The starting design was a 119-residue nanobody against an archaeal phage tail assembly protein, and it sat mostly on the target's helices. Every structure and binding outcome here was computed, and none was measured.

Target sequence: MGSLERFLGKSKEIVIDGDKITLQPLKVKEMAEFNIKEPTPEQENALVKAMINLSIFGTSDKEIDELPLSVALQLIEEISKFNGFTDERVTKITEALRKRKSGK

Starting nanobody: QVKLQESGGGLVQPGESLTLSCAVSVRLSDILFMGWYRQAPGKQREMVASIDSSGDTSYLDSVKGRFTVSRDNTKNTVKLQMNSLKPEDTAIYYCNAIYLAGRDIGNYWGQGTQVTVSS

Computed backbone of the complex, before any changes:
């Protein structure tokens, strides 16, 4: 255990459509993996699933695939705010998600 | 550390077939995305085919109907069946995977395998 242990595991509660959801923070190592240079839309969609899975305990790939688009977009916005993603990054992520759901 | 290894490339005549394989050092159930990419000399790398964890596939328009991506969970491989090959399919083919198991996440690439279709 290192001198930074007190910062691990600090979570945030959010509300989406009346339901409470607890977000776990993304770690520095995990954030690095989301910075793929010029990702394809398909890579972006996989990273969205990873972002949600890492942020919310007990989620599965199948559950994330079955989320209503509006819920998925709200989750991404909240996770991004919590972890300090740039507006440009958030826009690319949400555009990839909309494209996957609509143009599949 | 996840390792990807392509195999199955070679020199073929137009109209012939090849099967590429990407062997992975982890369970395929921990792979969120597998993609086959290709790069011809002097060109940008392009995605040719992909398969996600749900089994959904996507294809570059120029290969649709000729190429098929599939998973073999028993051999821990992802395959690209390439039929009716054309000279424009000549390239180095790479597999790519986005992996997630627990909190272990990564984006990995293989070293590539050459496919040459004589003109």
């Amino acid at each position: 255990m290192g001198s930074l242990e007190r910062f691990l595991g600090k979570s945030k509660e959010i509300v989406i459509d009346g339901d409470k959801i607890t977000l776990q923070p993304l770690k520095v190592k995990e954030m690095a993996e989301f910075n793929i240079k010029e990702p394809t839309p398909e890579q972006e969609n996989a990273l969205v699933k990873a972002m949600i899975n890492l942020s919310i305990f007990g989620t599965s790939d199948k559950e994330i695939d079955e989320l209503p688009l509006s819920v998925a977009l709200q989750l991404i916005e909240e996770i991004s705010k919590f972890n300090g993603f740039t507006d440009e990054r958030v826009t690319k992520i949400t555009e990839a998600l909309r494209k996957r759901k609509s143009g599949k | 550390q996840v390792k990807l290894q392509e195999s199955g490339g070679g020199l073929v005549q137009p109209g012939e077939s090849l099967t590429l394989s990407c062997a992975v050092s982890v369970r395929l159930s921990d792979i969120l995305f597998m993609g086959w990419y290709r790069q011809a000399p002097g060109k940008q790398r392009e995605m040719v085919a992909s398969i996600d964890s749900s089994g959904d596939t996507s294809y570059l328009d120029s290969v649709k109907g000729r190429f098929t991506v599939s998973r073999d969970n028993t051999k821990n491989t992802v395959k690209l069946q390439m039929n009716s090959l054309k000279p424009e399919d000549t390239a180095i083919y790479y597999c790519n995977a986005i992996y997630l198991a627990g909190r272990d996440i990564g984006n990995y690439w293989g070293q590539g395998t050459q496919v040459t279709v004589s003109s």

Numbering runs sequentially along each chain, not by an antibody scheme. The binder's L32 and F33 in CDR1, with I98 and L100 in CDR3, covered the target surface from E42 to L54. Further along CDR3, R103 formed a salt bridge with target E30, and I105 lay against target E30, E33 and F34. CDR2 made polar contacts with target K49, D61, D65 and K104. Each mutant was compared with its parent, the best design up to that point.

The S54T/D56Y mutant, modelled with the target, was seemingly a stronger binder. T54 kept the serine's hydrogen bond to target D65 and added packing against target D61. Position 56 traded a salt bridge with target K104 for a ring resting on target R100. Added contact surface may explain the gain, though neither substitution can be credited alone. This became the parent.

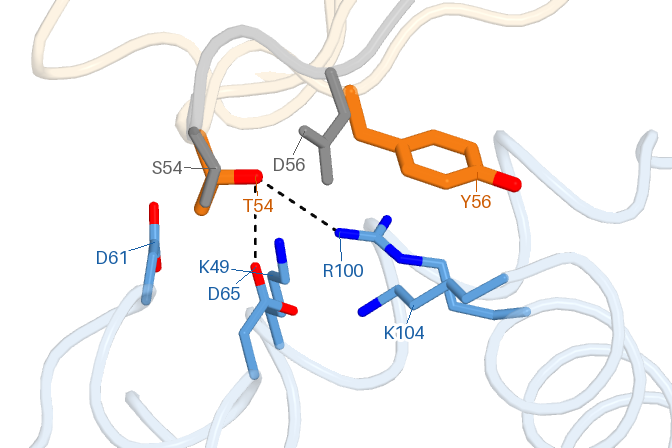
S54T and D56Y near target D61, D65, R100 and K104, with old side chains gray, new ones orange and target residues blue. Dashes in these pictures mark polar contacts in a single prediction; the text counts only contacts that most of the models share.

I98R with L100A left the nanobody a far weaker predicted binder, with no reliable docking. I98 had rested on target Q43 and L47, and L100 on target A50, N53 and L54. Putting a charge on this largely nonpolar surface while trimming a leucine probably undermined the packing.

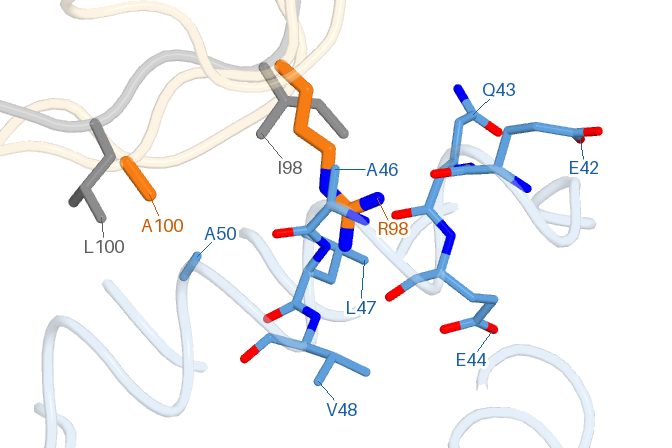
I98R and L100A laid onto the parent's pose, near target Q43, L47 and A50.

L32K was an affinity-enhancing change in the model. The lysine still touched target A50, as the leucine had, but also hydrogen-bonded to target N53 and formed a salt bridge with target D61. Lysine seems to suit this spot because its hydrocarbon stem can cover the alanine while its charged tip reaches polar partners. K32 was carried forward.

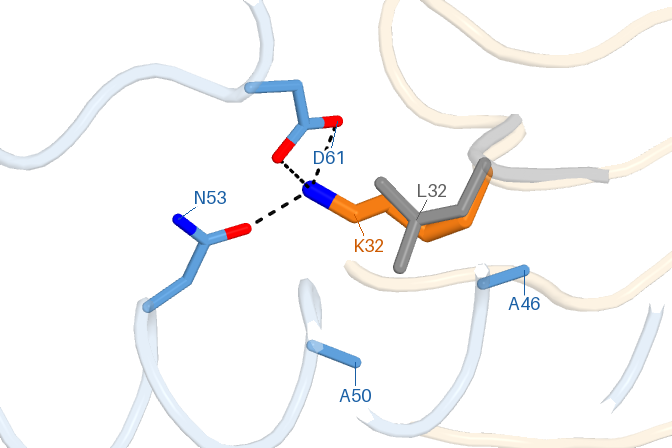
L32K with target A46, A50, N53 and D61.

According to the structural model, D30N, Y56S and A101D together decreased binding. Binder positions 30 and 101 had no consistent target contact before or after, while S56 lost the tyrosine's packing on target R100. That loss is the most visible explanation, although the other substitutions may have contributed.

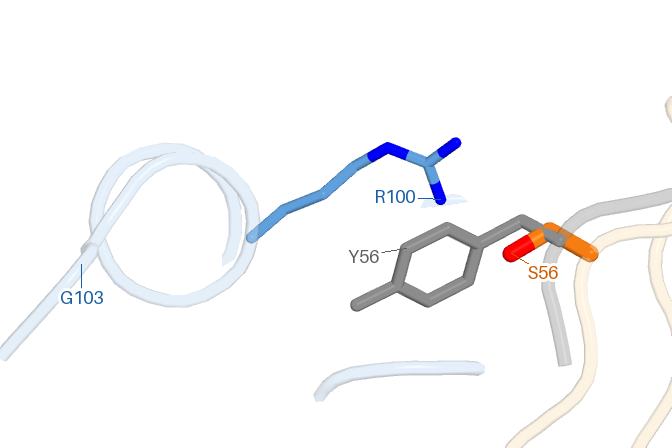
Y56S with target R100 and G103.

With F33W and L100V in place, the nanobody was predicted to bind much more loosely. W33 touched target E42, Q43 and A46, just as the phenylalanine had. V100 kept target A50 but no longer reached target N53 or L54, and binder M47 came off target E42. The contacts cast more suspicion on the shorter valine than on the larger ring.

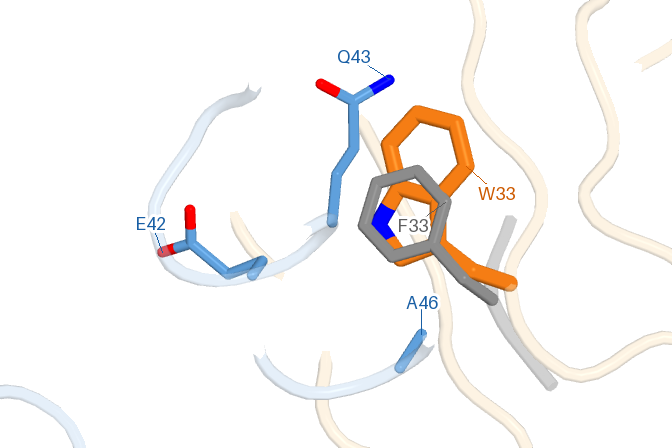
F33W with target E42, Q43 and A46.

The K32I/R103W mutant looked much weaker in the model, which could not place it confidently. Isoleucine could not supply K32's polar bonds. Tryptophan lacked the charge with which R103 had paired with target E30, and was probably a poor substitute for its hydrogen bonds to the target backbone at P25 and L54.

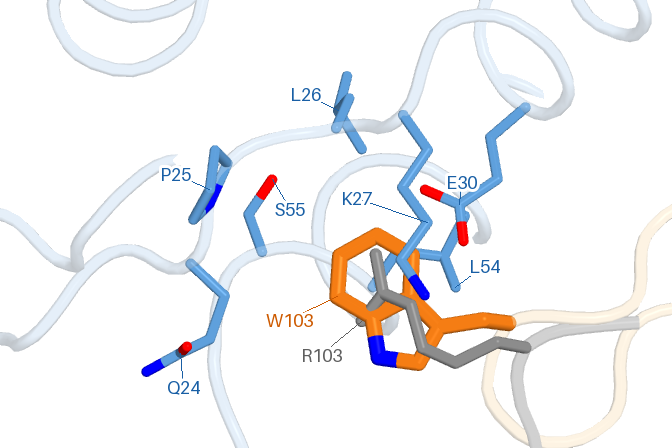
R103W laid onto the parent's pose, near target P25, K27, E30 and L54.

T54R with R103F also left a far weaker predicted binder and no dependable pose. T54 had fitted against target D61 while hydrogen-bonding to target D65 and R100, so arginine may have been too long there. Phenylalanine at 103 offered neither a charge nor side-chain hydrogen bonds.

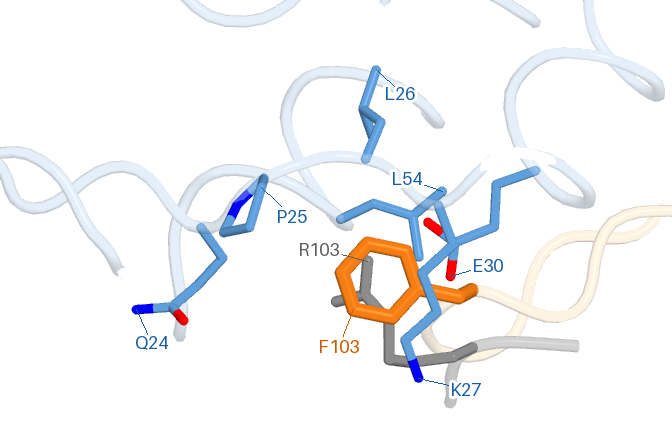
R103F laid onto the parent's pose, near target P25, K27, E30 and L54.

D52L alone reduced the computed affinity. The aspartate had formed salt bridges with target K49 and R100, whereas the leucine merely leaned on target N45. Those ion pairs were apparently worth more than relief from the like charge of nearby target D65.

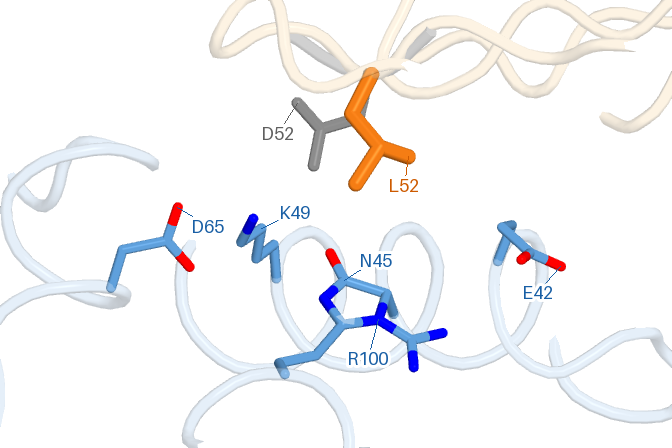
D52L with target N45, K49, D65 and R100.

In the model, S50R, S53T and G106L sharply decreased binding, leaving no trustworthy complex. Binder S50 and G106 had only grazed target E42 and E33, respectively, while S53 had hydrogen-bonded to target D61. Each replacement added bulk, so crowding is plausible, but the contacts don't identify a culprit.

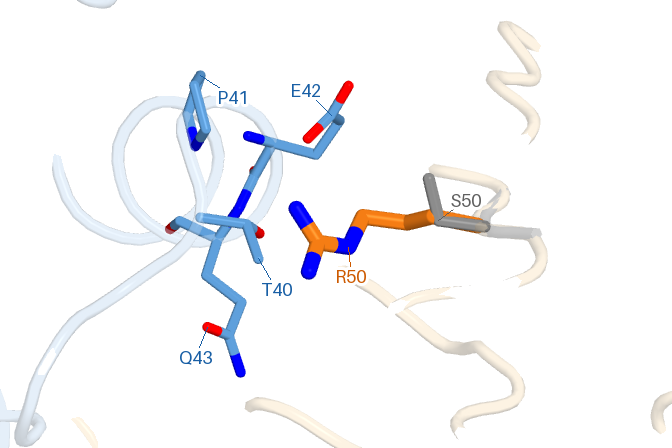
S50R laid onto the parent's pose, near target T40, P41, E42 and Q43.

Once T54H, I98V and R103K were introduced, predicted binding was far looser and the pose uncertain. Histidine put a ring in T54's polar niche, and valine shortened a side chain that had touched target I36, Q43 and L47. Lysine preserved the charge at 103 but not arginine's broad hydrogen-bonding head. Any of these could have mattered.

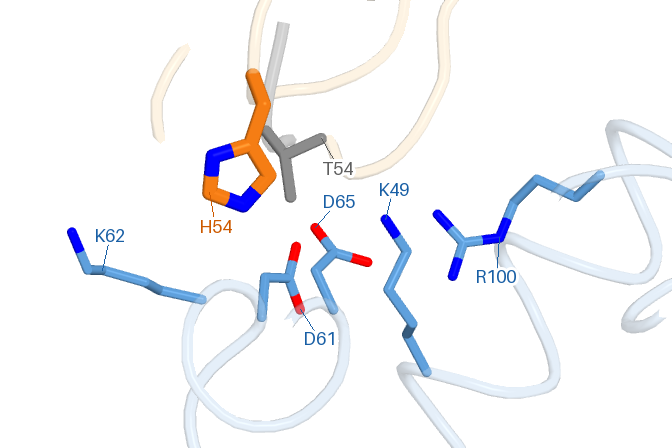
T54H with target D61, D65 and R100.

The K32A/Y56S mutant was seemingly a much weaker binder, and its modelled position was unreliable. Alanine could not reach target N53 or D61, and serine lacked the ring that had lain on target R100. Both substitutions cut back residues acquired in earlier gains.

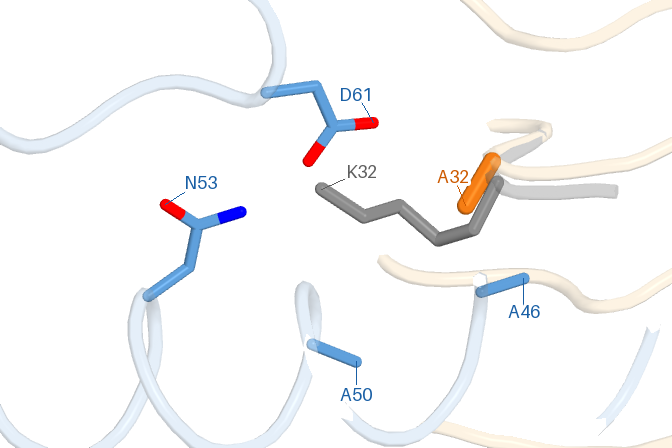
K32A with target A46, A50, N53 and D61.

Y56D with L100V left the nanobody far weaker in the prediction. D56 formed a salt bridge with target R100 but sat close to the like charge of target D65. V100 lost target N53 and L54 and only brushed target A50. The new ion pair evidently did not make up for the combined costs.

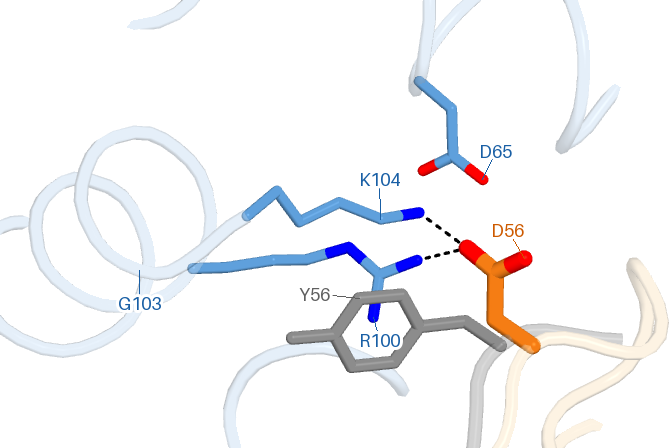
Y56D with target D65, R100, G103 and K104.

I105L was roughly affinity-neutral in the model. Leucine kept the packing on target E33 and F34 and dropped that on target E30, suggesting that either hydrophobic isomer fits. The parent stayed as it was.

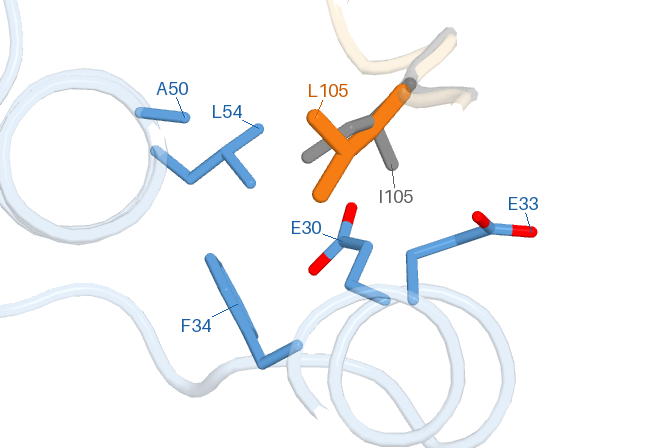
I105L with target E30, E33 and F34.

The model had T54D with Y56S greatly decreasing binding. D54 gave up the threonine's packing and hydrogen bonds and placed a negative charge beside target D65, while S56 made no lasting contact. Repulsion probably compounded the loss of the ring.

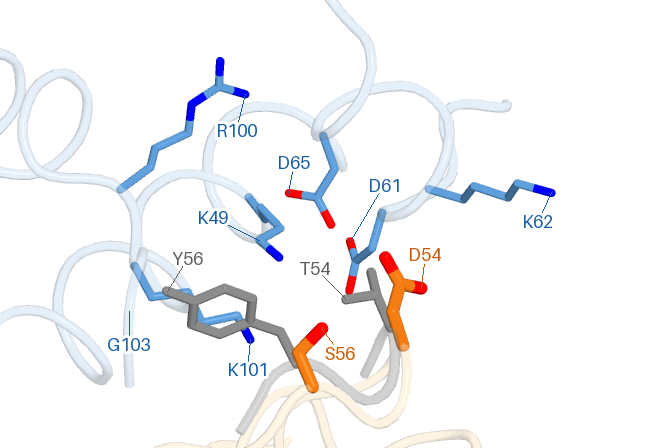
T54D and Y56S with target D61, D65 and R100.

With F33W, S50G and I105L together, the nanobody was predicted to bind more tightly. W33 kept only target E42 of the phenylalanine's partners, G50 lost the serine's faint touch on that residue, and L105 still lay on target E33 and F34. Elsewhere, binder K32 gained target A46, binder Y37 moved its hydrogen bond from target Q43 to T40, and binder S58 lost one to target E42. Glycine may have made room for the tryptophan, but the contacts don't clearly explain the gain. All three substitutions entered the parent.

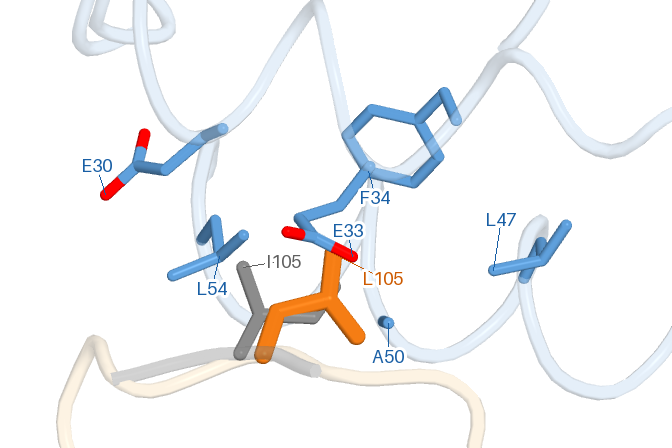
I105L with target E30, E33 and F34.

The S58L/N107S mutant appeared weaker when modelled. L58 made only glancing contact with target E42, where the serine had packed. S107 kept the asparagine's contact with target I36 and added a backbone hydrogen bond to target E33. However, binder K32, T54 and I98 lost contacts with target A46, D65 and L47, respectively, hinting at a less snug fit overall.

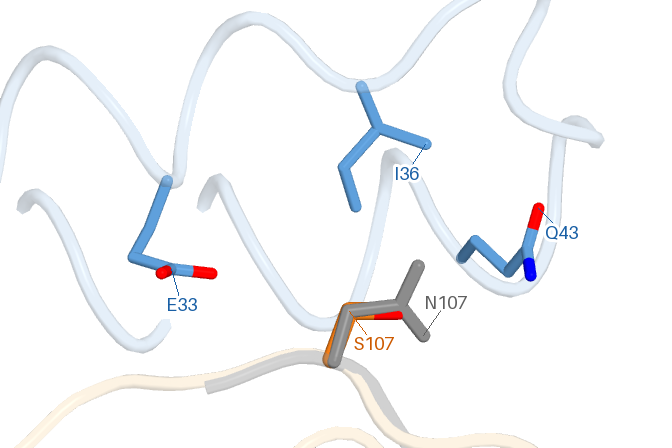
N107S with target E33, I36 and Q43.

K32L, S53V and Y56G left a much poorer predicted binder with no credible pose. The first two removed the side-chain groups that had bonded to target D61. Glycine removed the tyrosine that had rested on target R100 and hydrogen-bonded to the backbone of target G103. This polar edge probably lost too much support at once.

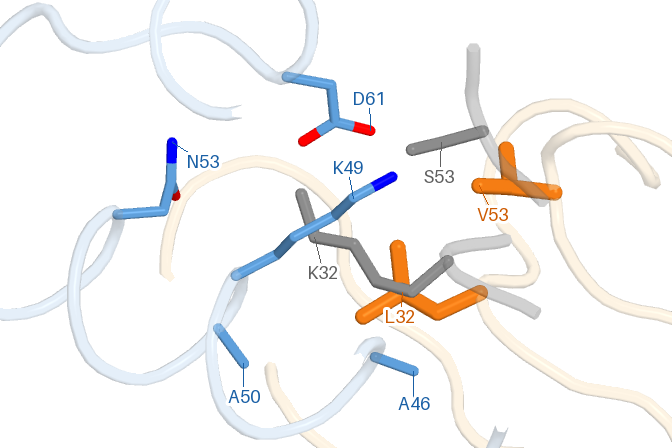
K32L and S53V with target A50, N53 and D61.

D52L with L100G was a strongly affinity-reducing change in the model, again without a settled pose. It removed the charge that paired with target K49 and R100, and the side chain covering target A50 and L54. D52L alone had cost less in an earlier parent, which suggests that losing L100 added to the damage.

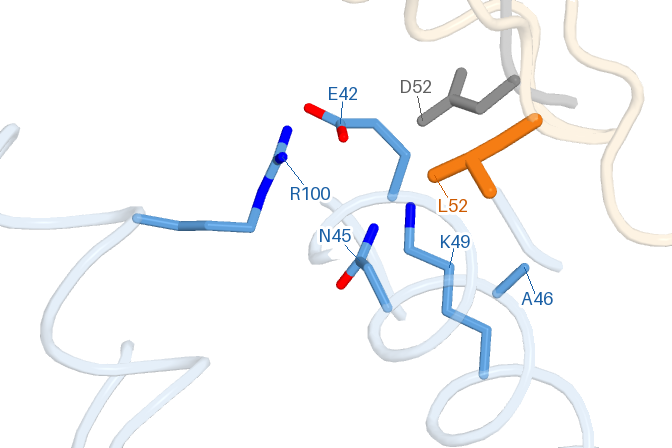
D52L with target N45, K49 and R100.

The best design carried L32K, F33W, S50G, S54T, D56Y and I105L. It had a confidently modelled interface and was predicted to bind far better than the starting nanobody.

Final sequence: QVKLQESGGGLVQPGESLTLSCAVSVRLSDIKWMGWYRQAPGKQREMVAGIDSTGYTSYLDSVKGRFTVSRDNTKNTVKLQMNSLKPEDTAIYYCNAIYLAGRDLGNYWGQGTQVTVSS

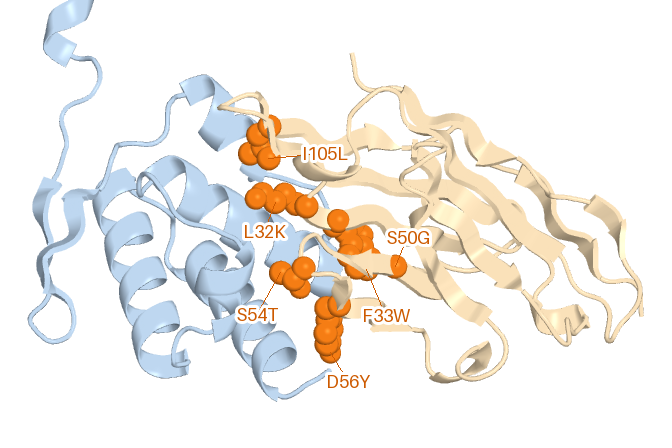
The final complex, with the target pale blue, the binder pale orange and side chains that differ from the start as orange spheres.

For this target, the predictions favor a hydrophobic center with well-matched polar residues around it. In the center, that means binder I98 on target L47, a full-length leucine at 100 over target A50 and L54, and isoleucine or leucine at 105 against target F34. An aromatic ring at 33 sits by target E42, with tryptophan favored only in a combination that included G50.

Around that center, the clearest evidence, from single substitutions, supports lysine at binder position 32 for target N53 and D61, and aspartate at 52 for target K49 and R100. Combined substitutions point, less firmly, to small hydroxyl residues at 53 and 54 for target D61 and D65, tyrosine at 56 on target R100, and arginine at 103 for target E30 and the nearby backbone. The predictions argue against shortening binder I98, L100 or Y56, crowding the small CDR2 positions, adding negative charge beside target D65, and replacing charged anchors with hydrophobic side chains.